The surface this nanobody covers is mostly helical, with acidic side chains set among alanines, leucines and a few aromatic rings. It belongs to a putative DNA-binding protein of the MmcQ/YjbR family, from Bacteroidota.

Target sequence: MNIEDIREYCLSKKGTTEELPFGPDTLVFKVGGKVYLLVGLNQIDELSFNVKCDPDAALELRADFPGTVTPGYHMNKKHWNTVYCNRELSDQRLQELIDHSYALVFASLPKKVAASI

Starting nanobody: EVQLVESGGGLVQPGGSLRLSCAASGFTFDVFAMAWYRQAPGKGRELVAGIFVTGGTNYADSVKGRFTISRDNAKNTLYLQMNSLRPEDTAVYYCAALTSLYFRRSEVKHWGQGTLVTVSS

Predicted complex (target, then binder):
């Protein structure tokens, strides 16, 4: 799964915006104004993305895949994982982790905002 | 208001088949992982099968190869095809919506009312 695959998958999700709020090196995907995925554009040889995760599931993923799933870089480590592409996880499983983050963030939106999407 | 409404339960002979449906409304169906749970008399609710938005599935060992979970995001409907039914499959079957990666019962956000499946001669 490369940068274009990540972009295409995120943009296929309802209400997703693609933004560069921290400058040209970090691509950010939001739903309802809230971030659900960040990806750094400087390290494509070691491509990873940051996603929100249920805290208990995050600990299990890190224990099961310690070379692939690590505590979120520059993010709240309880709720965010860094996930390395092209290691232990299939593209389908990577997509499931993206979907999980999207669903958590979507569920946190005010009802009025969620209804508009 | 969120509703999950199961249908398709009933009485069937051992070896028979049933197809359960769950109609969802009042929430964004295609954002959630979905699952079927069942509760036999005197037991707790247990996972039968789960399905992610991507179509990835997880089955309890006791139903693997006999049951097939599926979803239709355009119709906001979850299905369970149950083949080769056994008396031990007798239970109330519940539709569930989750934001979980592991289909833990404690992480269910919405429950249906349940539909009774009875497998008996």
């Amino acid at each position: 799964m490369n940068i274009e695959d990540i972009r295409e998958y995120c943009l296929s999700k309802k209400g997703t915006t693609e933004e560069l709020p921290f400058g040209p090196d970090t691509l950010v995907f939001k739903v309802g104004g809230k971030v659900y995925l960040l990806v750094g554009l400087n390290q494509i040889d070691e491509l990873s993305f940051n996603v929100k995760c249920d805290p208990d599931a995050a600990l299990e993923l890190r224990a099961d895949f310690p070379g692939t799933v690590t505590p979120g870089y520059h993010m709240n480590k309880k709720h965010w994982n860094t996930v390395y592409c092209n290691r232990e996880l299939s593209d389908q499983r990577l997509q499931e982790l993206i979907d999980h983050s999207y669903a958590l963030v979507f569920a946190s939106l005010p009802k009025k905002v969620a209804a508009s999407i | 208001e969120v509703q999950l409404v199961e249908s398709g339960g009933g009485l069937v002979q051992p070896g028979g088949s049933l197809r359960l449906s769950c109609a969802a409304s009042g929430f964004t169906f295609d954002v959630f992982a979905m699952a079927w749970y069942r509760q036999a008399p005197g037991k707790g609710r247990e996972l039968v099968a789960g399905i992610f938005v991507t179509g990835g599935t997880n089955y309890a060992d006791s139903v693997k190869g006999r049951f097939t979970i599926s979803r239709d995001n355009a119709k906001n409907t979850l299905y369970l095809q149950m083949n080769s039914l056994r008396p031990e499959d007798t239970a109330v079957y519940y539709c569930a919506a989750l934001t979980s990666l592991y289909f833990r019962r404690s992480e269910v956000k919405h429950w249906g009312q349940g539909t009774l499946v009875t497998v008996s001669s």

Every structure and outcome here is a computed prediction, and none has been measured at the bench. Residues are numbered sequentially along each chain, not by an antibody scheme. Each step makes a substitution in one of the binding loops (CDR1, CDR2 or CDR3) of the best design so far, called the reference.

Step 1 is V31→Y, in CDR1, where the binder's valine rests against target Y102, A103 and F106. Does the variant bind more tightly than the reference?

Result: No, predicted binding is weaker. The variant cannot be placed on the target with confidence, perhaps because a site that suits valine has too little room for tyrosine.

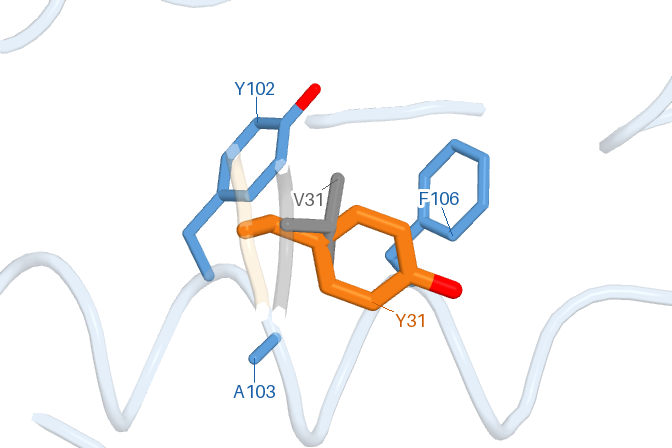
V31→Y beside target Y102, A103 and F106, with the old side chain gray, the new one orange and target residues blue. Dashes in these pictures mark polar contacts in a single prediction; a bond that most other predictions lack is treated as absent in the text.

Step 2 is Y102→I, in CDR3. The binder's own Y102 lies against target A57 and E60. What would you expect this to do to binding, if anything?

Result: Probably weaken it a great deal, according to the prediction. No reliable pose emerges. A short, branched side chain may be a poor substitute for tyrosine's flat ring and polar tip.

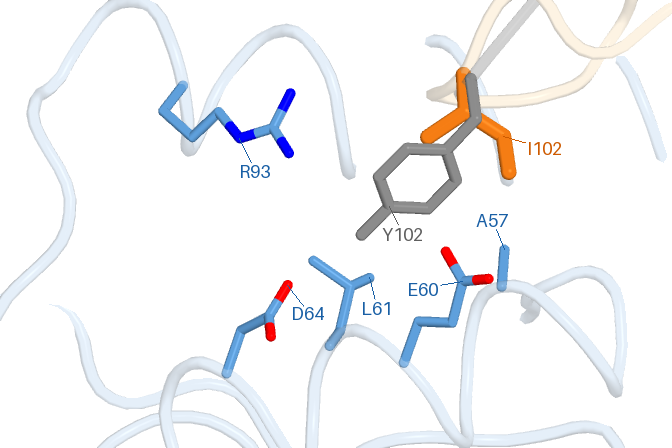
Y102→I with target A57, E60, L61, D64 and R93.

Step 3, L101→V, shortens a CDR3 residue that touches target L97 and H100. True or false: this costs the binder some binding?

Result: False; predicted binding is retained, and the reference stays. Valine keeps target H100 and trades L97 for L61. Binder Y102 gains contact with target L61 and a hydrogen bond to D64, while binder R104 meets target D56. These adjustments may offset the shorter side chain.

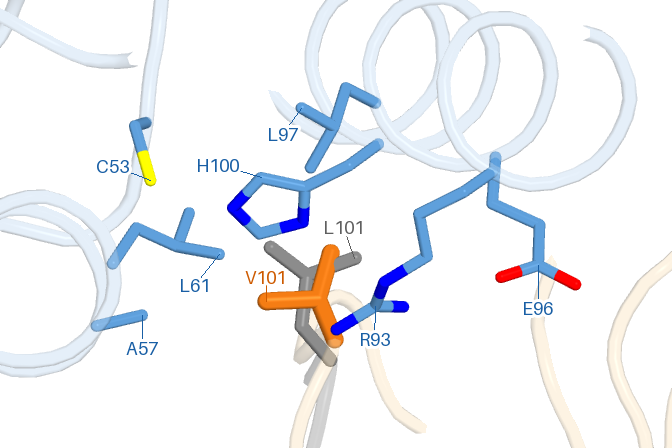
L101→V among target residues including L61, L97 and H100.

Step 4 is R104→Y. This CDR3 arginine forms a salt bridge with target E60. How does binding shift, if at all?

Result: The prediction shifts sharply downward, and the binder's placement becomes uncertain. Tyrosine has no positive charge to offer this acidic patch, so the missing salt bridge is the likely cause.

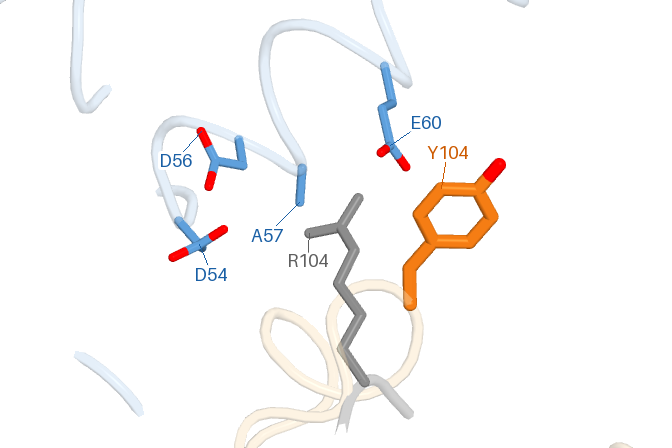
R104→Y laid onto the earlier design's pose, near target D54, D56, A57 and E60.

Step 5 moves to CDR2 with V53→Y, where valine only grazes target D99. Does the larger residue make binding tighter?

Result: No, modelled binding is essentially unchanged, so valine stays. Tyrosine makes the same glancing contact, and binder T28 loses touch with target F106. Position 53 seems too peripheral for extra bulk to help.

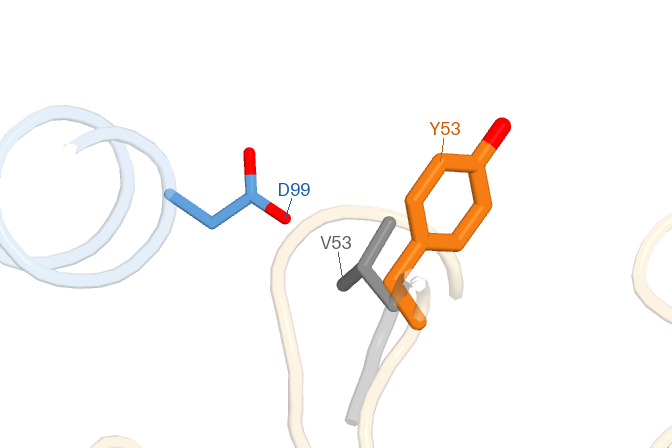
V53→Y next to target D99.

Step 6 is T54→N, also in CDR2. The threonine sits against target Q95 and E96 and hydrogen bonds to E96. What effect would you expect?

Result: Binding is predicted to strengthen, and T54→N enters the reference. Asparagine stays against target E96 while hydrogen bonding to Q95 and the backbone of Q92. Its amide reaches farther than threonine's hydroxyl, which probably suits this polar stretch. The gain comes even though binder T99 loses its backbone hydrogen bond to target H100.

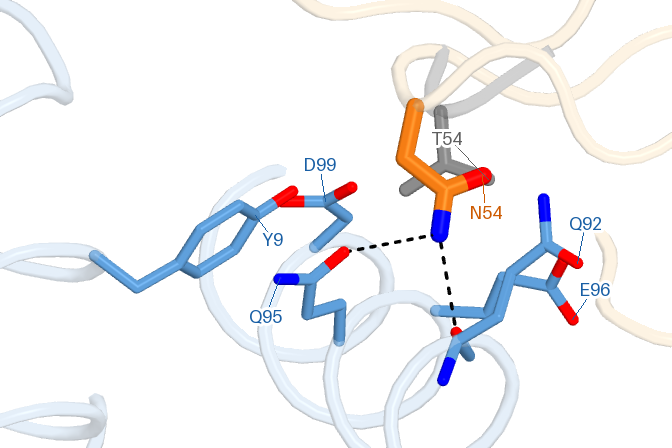
T54→N with target Y9, Q92, Q95, E96 and D99.

Step 7, G55→Y, replaces a CDR2 glycine that hardly reaches target Q92. True or false: some binding is lost?

Result: False; computed binding holds level, and the reference keeps glycine. Tyrosine also makes only marginal contact with Q92, suggesting that the ring finds little to engage.

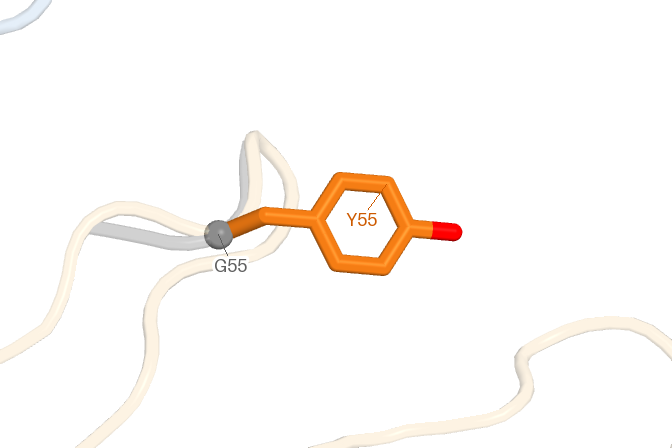
G55→Y, with no target residue close enough to be drawn.

Step 8 is Y102→L. In the current reference, this binder tyrosine contacts target A57, E60 and L61. Which way does binding move, if it moves?

Result: Downward, in the prediction. Leucine keeps only A57, probably because it covers less surface. Binder T99 regains its hydrogen bond to target H100, and binder L101 and R104 reach target A57 and D56 respectively, but these additions do not make up the difference.

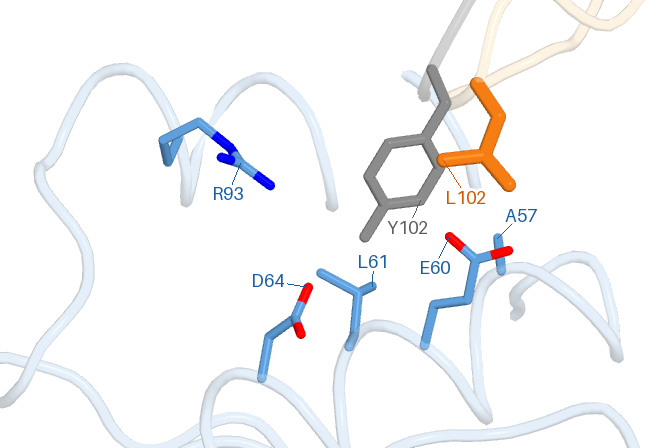
Y102→L near target A57, E60, L61, D64 and R93.

Step 9, Y102→F, removes just the hydroxyl from the ring lying against target A57, E60 and L61. Does this variant bind more tightly?

Result: No, it is predicted to bind far more weakly, with no dependable pose. That suggests the hydroxyl matters. It bonds to target D64 in the step 3 variant, but the reference shows no such bond, so the contacts leave the size of the loss unexplained.

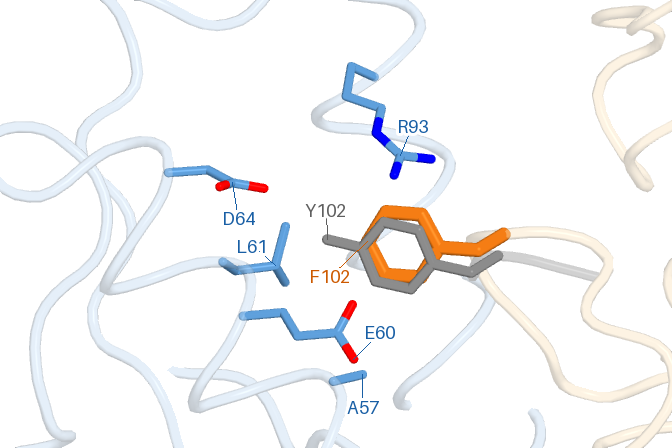
Y102→F alongside target A57, E60, L61, D64 and R93.

Step 10 is Y102→M, putting a flexible chain where the ring meets target A57, E60 and L61. What should that do to binding?

Result: It is expected to weaken it. Methionine touches target A57 and E60 but misses L61, while binder T99 recovers its bond to target H100. Reaching some of the same neighbors apparently does not reproduce tyrosine's fit.

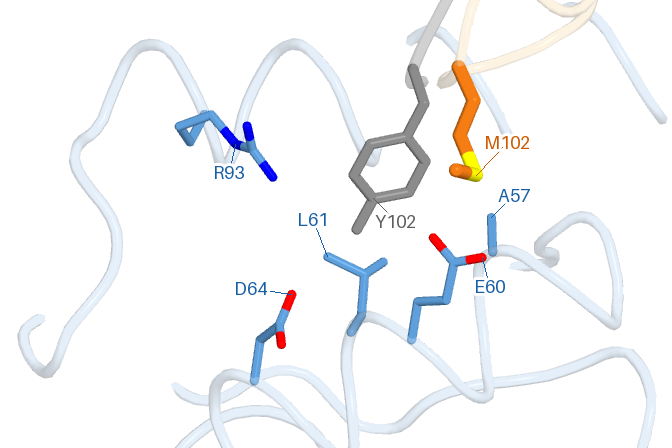
Y102→M with target A57, E60, L61, D64 and R93.

Step 11, T28→S, trims a methyl group from a CDR1 residue that leans on target F106. True or false: the binder gives up some binding?

Result: False; it gains predicted binding, and the reference now carries T28→S + T54→N. Serine keeps the F106 contact and adds a hydrogen bond to target K14. Without the methyl, its hydroxyl may turn more freely toward the lysine.

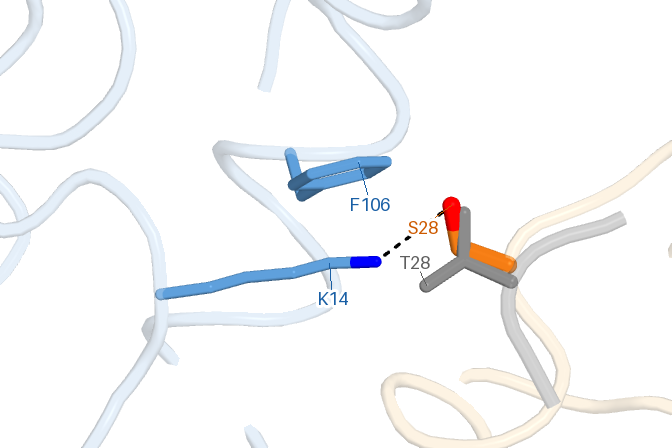
T28→S beside target K14 and F106.

Step 12 is F32→Y, at a CDR1 ring that contacts target A107. Does binding shift?

Result: Not appreciably in the prediction, so phenylalanine stays. Tyrosine only brushes A107, which suggests that this contact contributes little.

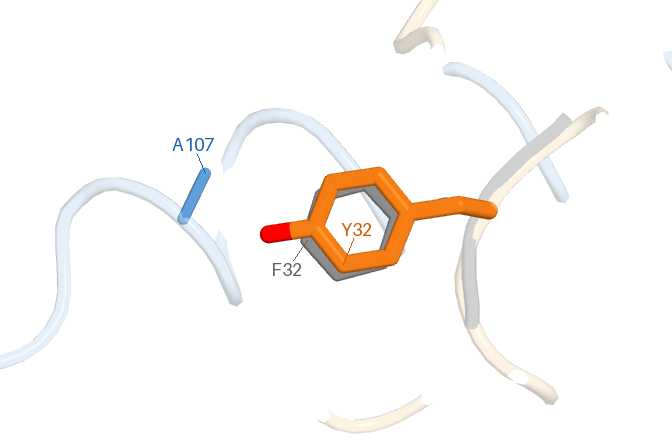
F32→Y next to target A107.

Step 13 is Y102→W. The binder's tyrosine now rests on target A57 and E60. Does a larger aromatic bind more tightly?

Result: No, computed binding is far weaker, and no trustworthy pose is found. The double ring may fit poorly, and like every other replacement tried here it lacks tyrosine's hydroxyl.

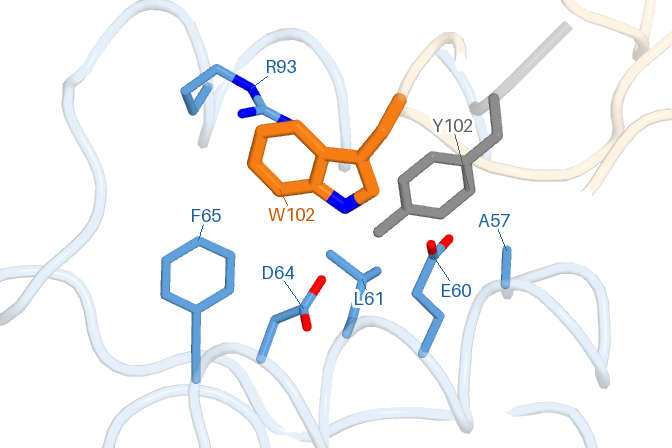
Y102→W with target A57, E60, L61, D64, F65 and R93.

Step 14, F32→W, enlarges the binder ring that touches target A107. What change would you expect, if any?

Result: Probably none; predicted binding is about the same, and the reference stands. Tryptophan makes no consistent contact with the target, further evidence that little depends on this side chain.

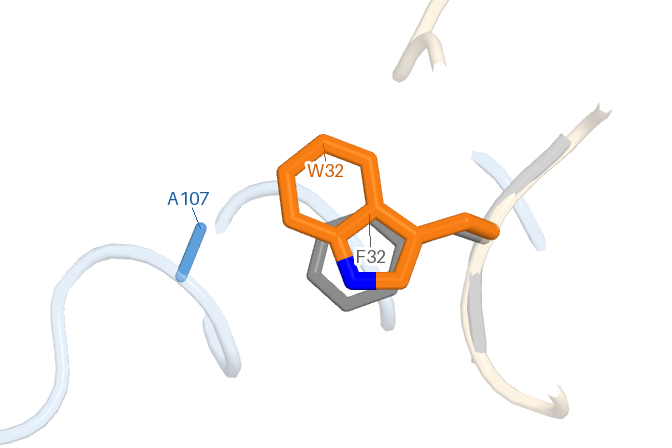
F32→W near target A107.

Step 15 tries Y102→L on the reference that now includes S28, with the tyrosine against target A57 and E60. True or false: the substitution costs binding in this setting?

Result: True, predicted binding falls. As in step 8, leucine touches only A57, so it again seems unable to span the surface that tyrosine covers.

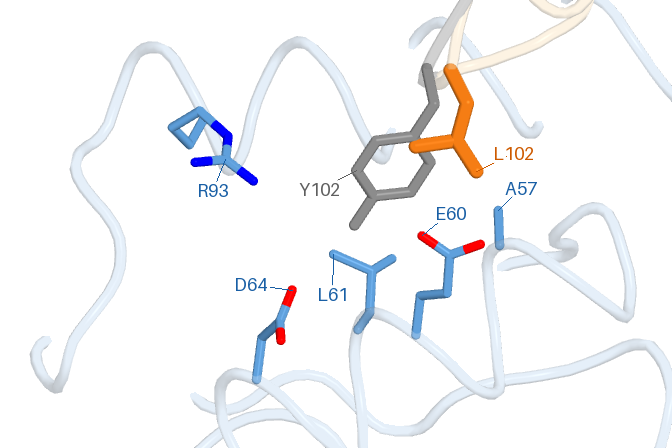
Y102→L beside target A57, E60, L61, D64 and R93.

Step 16 is E107→Q, in CDR3, where the binder's glutamate lies close to target D54, another negative charge. How does binding shift, if at all?

Result: The prediction shifts upward, and E107→Q joins the reference. Glutamine hydrogen bonds to D54. It is nearly the same shape as glutamate but is neutral and can donate a hydrogen bond, so it likely turns a repulsion into an attraction.

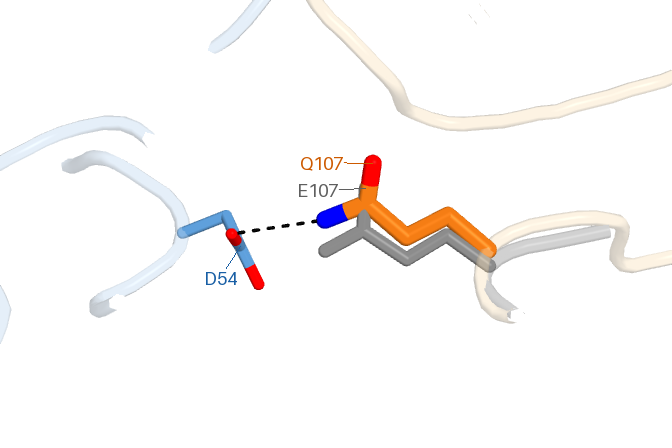
E107→Q next to target D54.

The best design overall is T28→S + T54→N + E107→Q. Its predicted binding is far better than that of the starting nanobody, though confidence in the modelled interface is only moderate.

Final nanobody: EVQLVESGGGLVQPGGSLRLSCAASGFSFDVFAMAWYRQAPGKGRELVAGIFVNGGTNYADSVKGRFTISRDNAKNTLYLQMNSLRPEDTAVYYCAALTSLYFRRSQVKHWGQGTLVTVSS

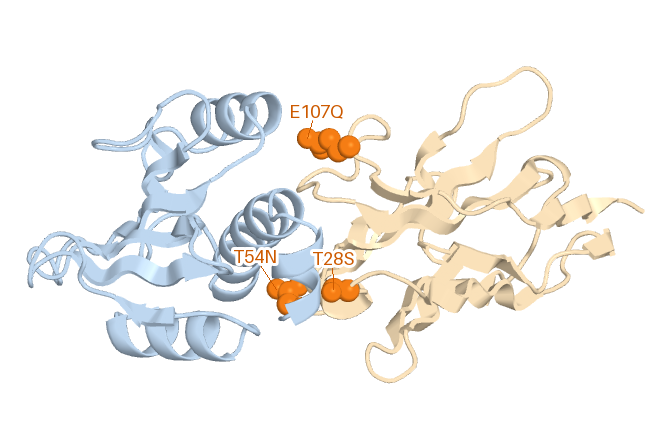
The whole final complex, with the target pale blue, the binder pale orange and the side chains of T28→S + T54→N + E107→Q as orange spheres.

So what does this target want from a binder? The predictions favor keeping tyrosine at binder position 102, against target A57 and E60, and arginine at 104 to pair with E60. They also favor a compact valine at binder position 31, against target Y102, A103 and F106. At binder position 101, either leucine or valine serves beside target H100.

Around those contacts, the predictions favor neutral polar side chains matched to nearby partners: serine at 28 for target K14, asparagine at 54 for the backbone of target Q92, and glutamine at 107 for target D54. Binder D30 also forms a salt bridge with K14 in the final model, though no step tests it.

They argue against a negative charge beside target D54, against tyrosine at binder position 31 or 104, and against replacing binder Y102, even with another aromatic. Larger rings at binder positions 32, 53 and 55 are tolerated but bring no predicted gain. On this surface, the computed improvements come from well-placed polar groups rather than added bulk.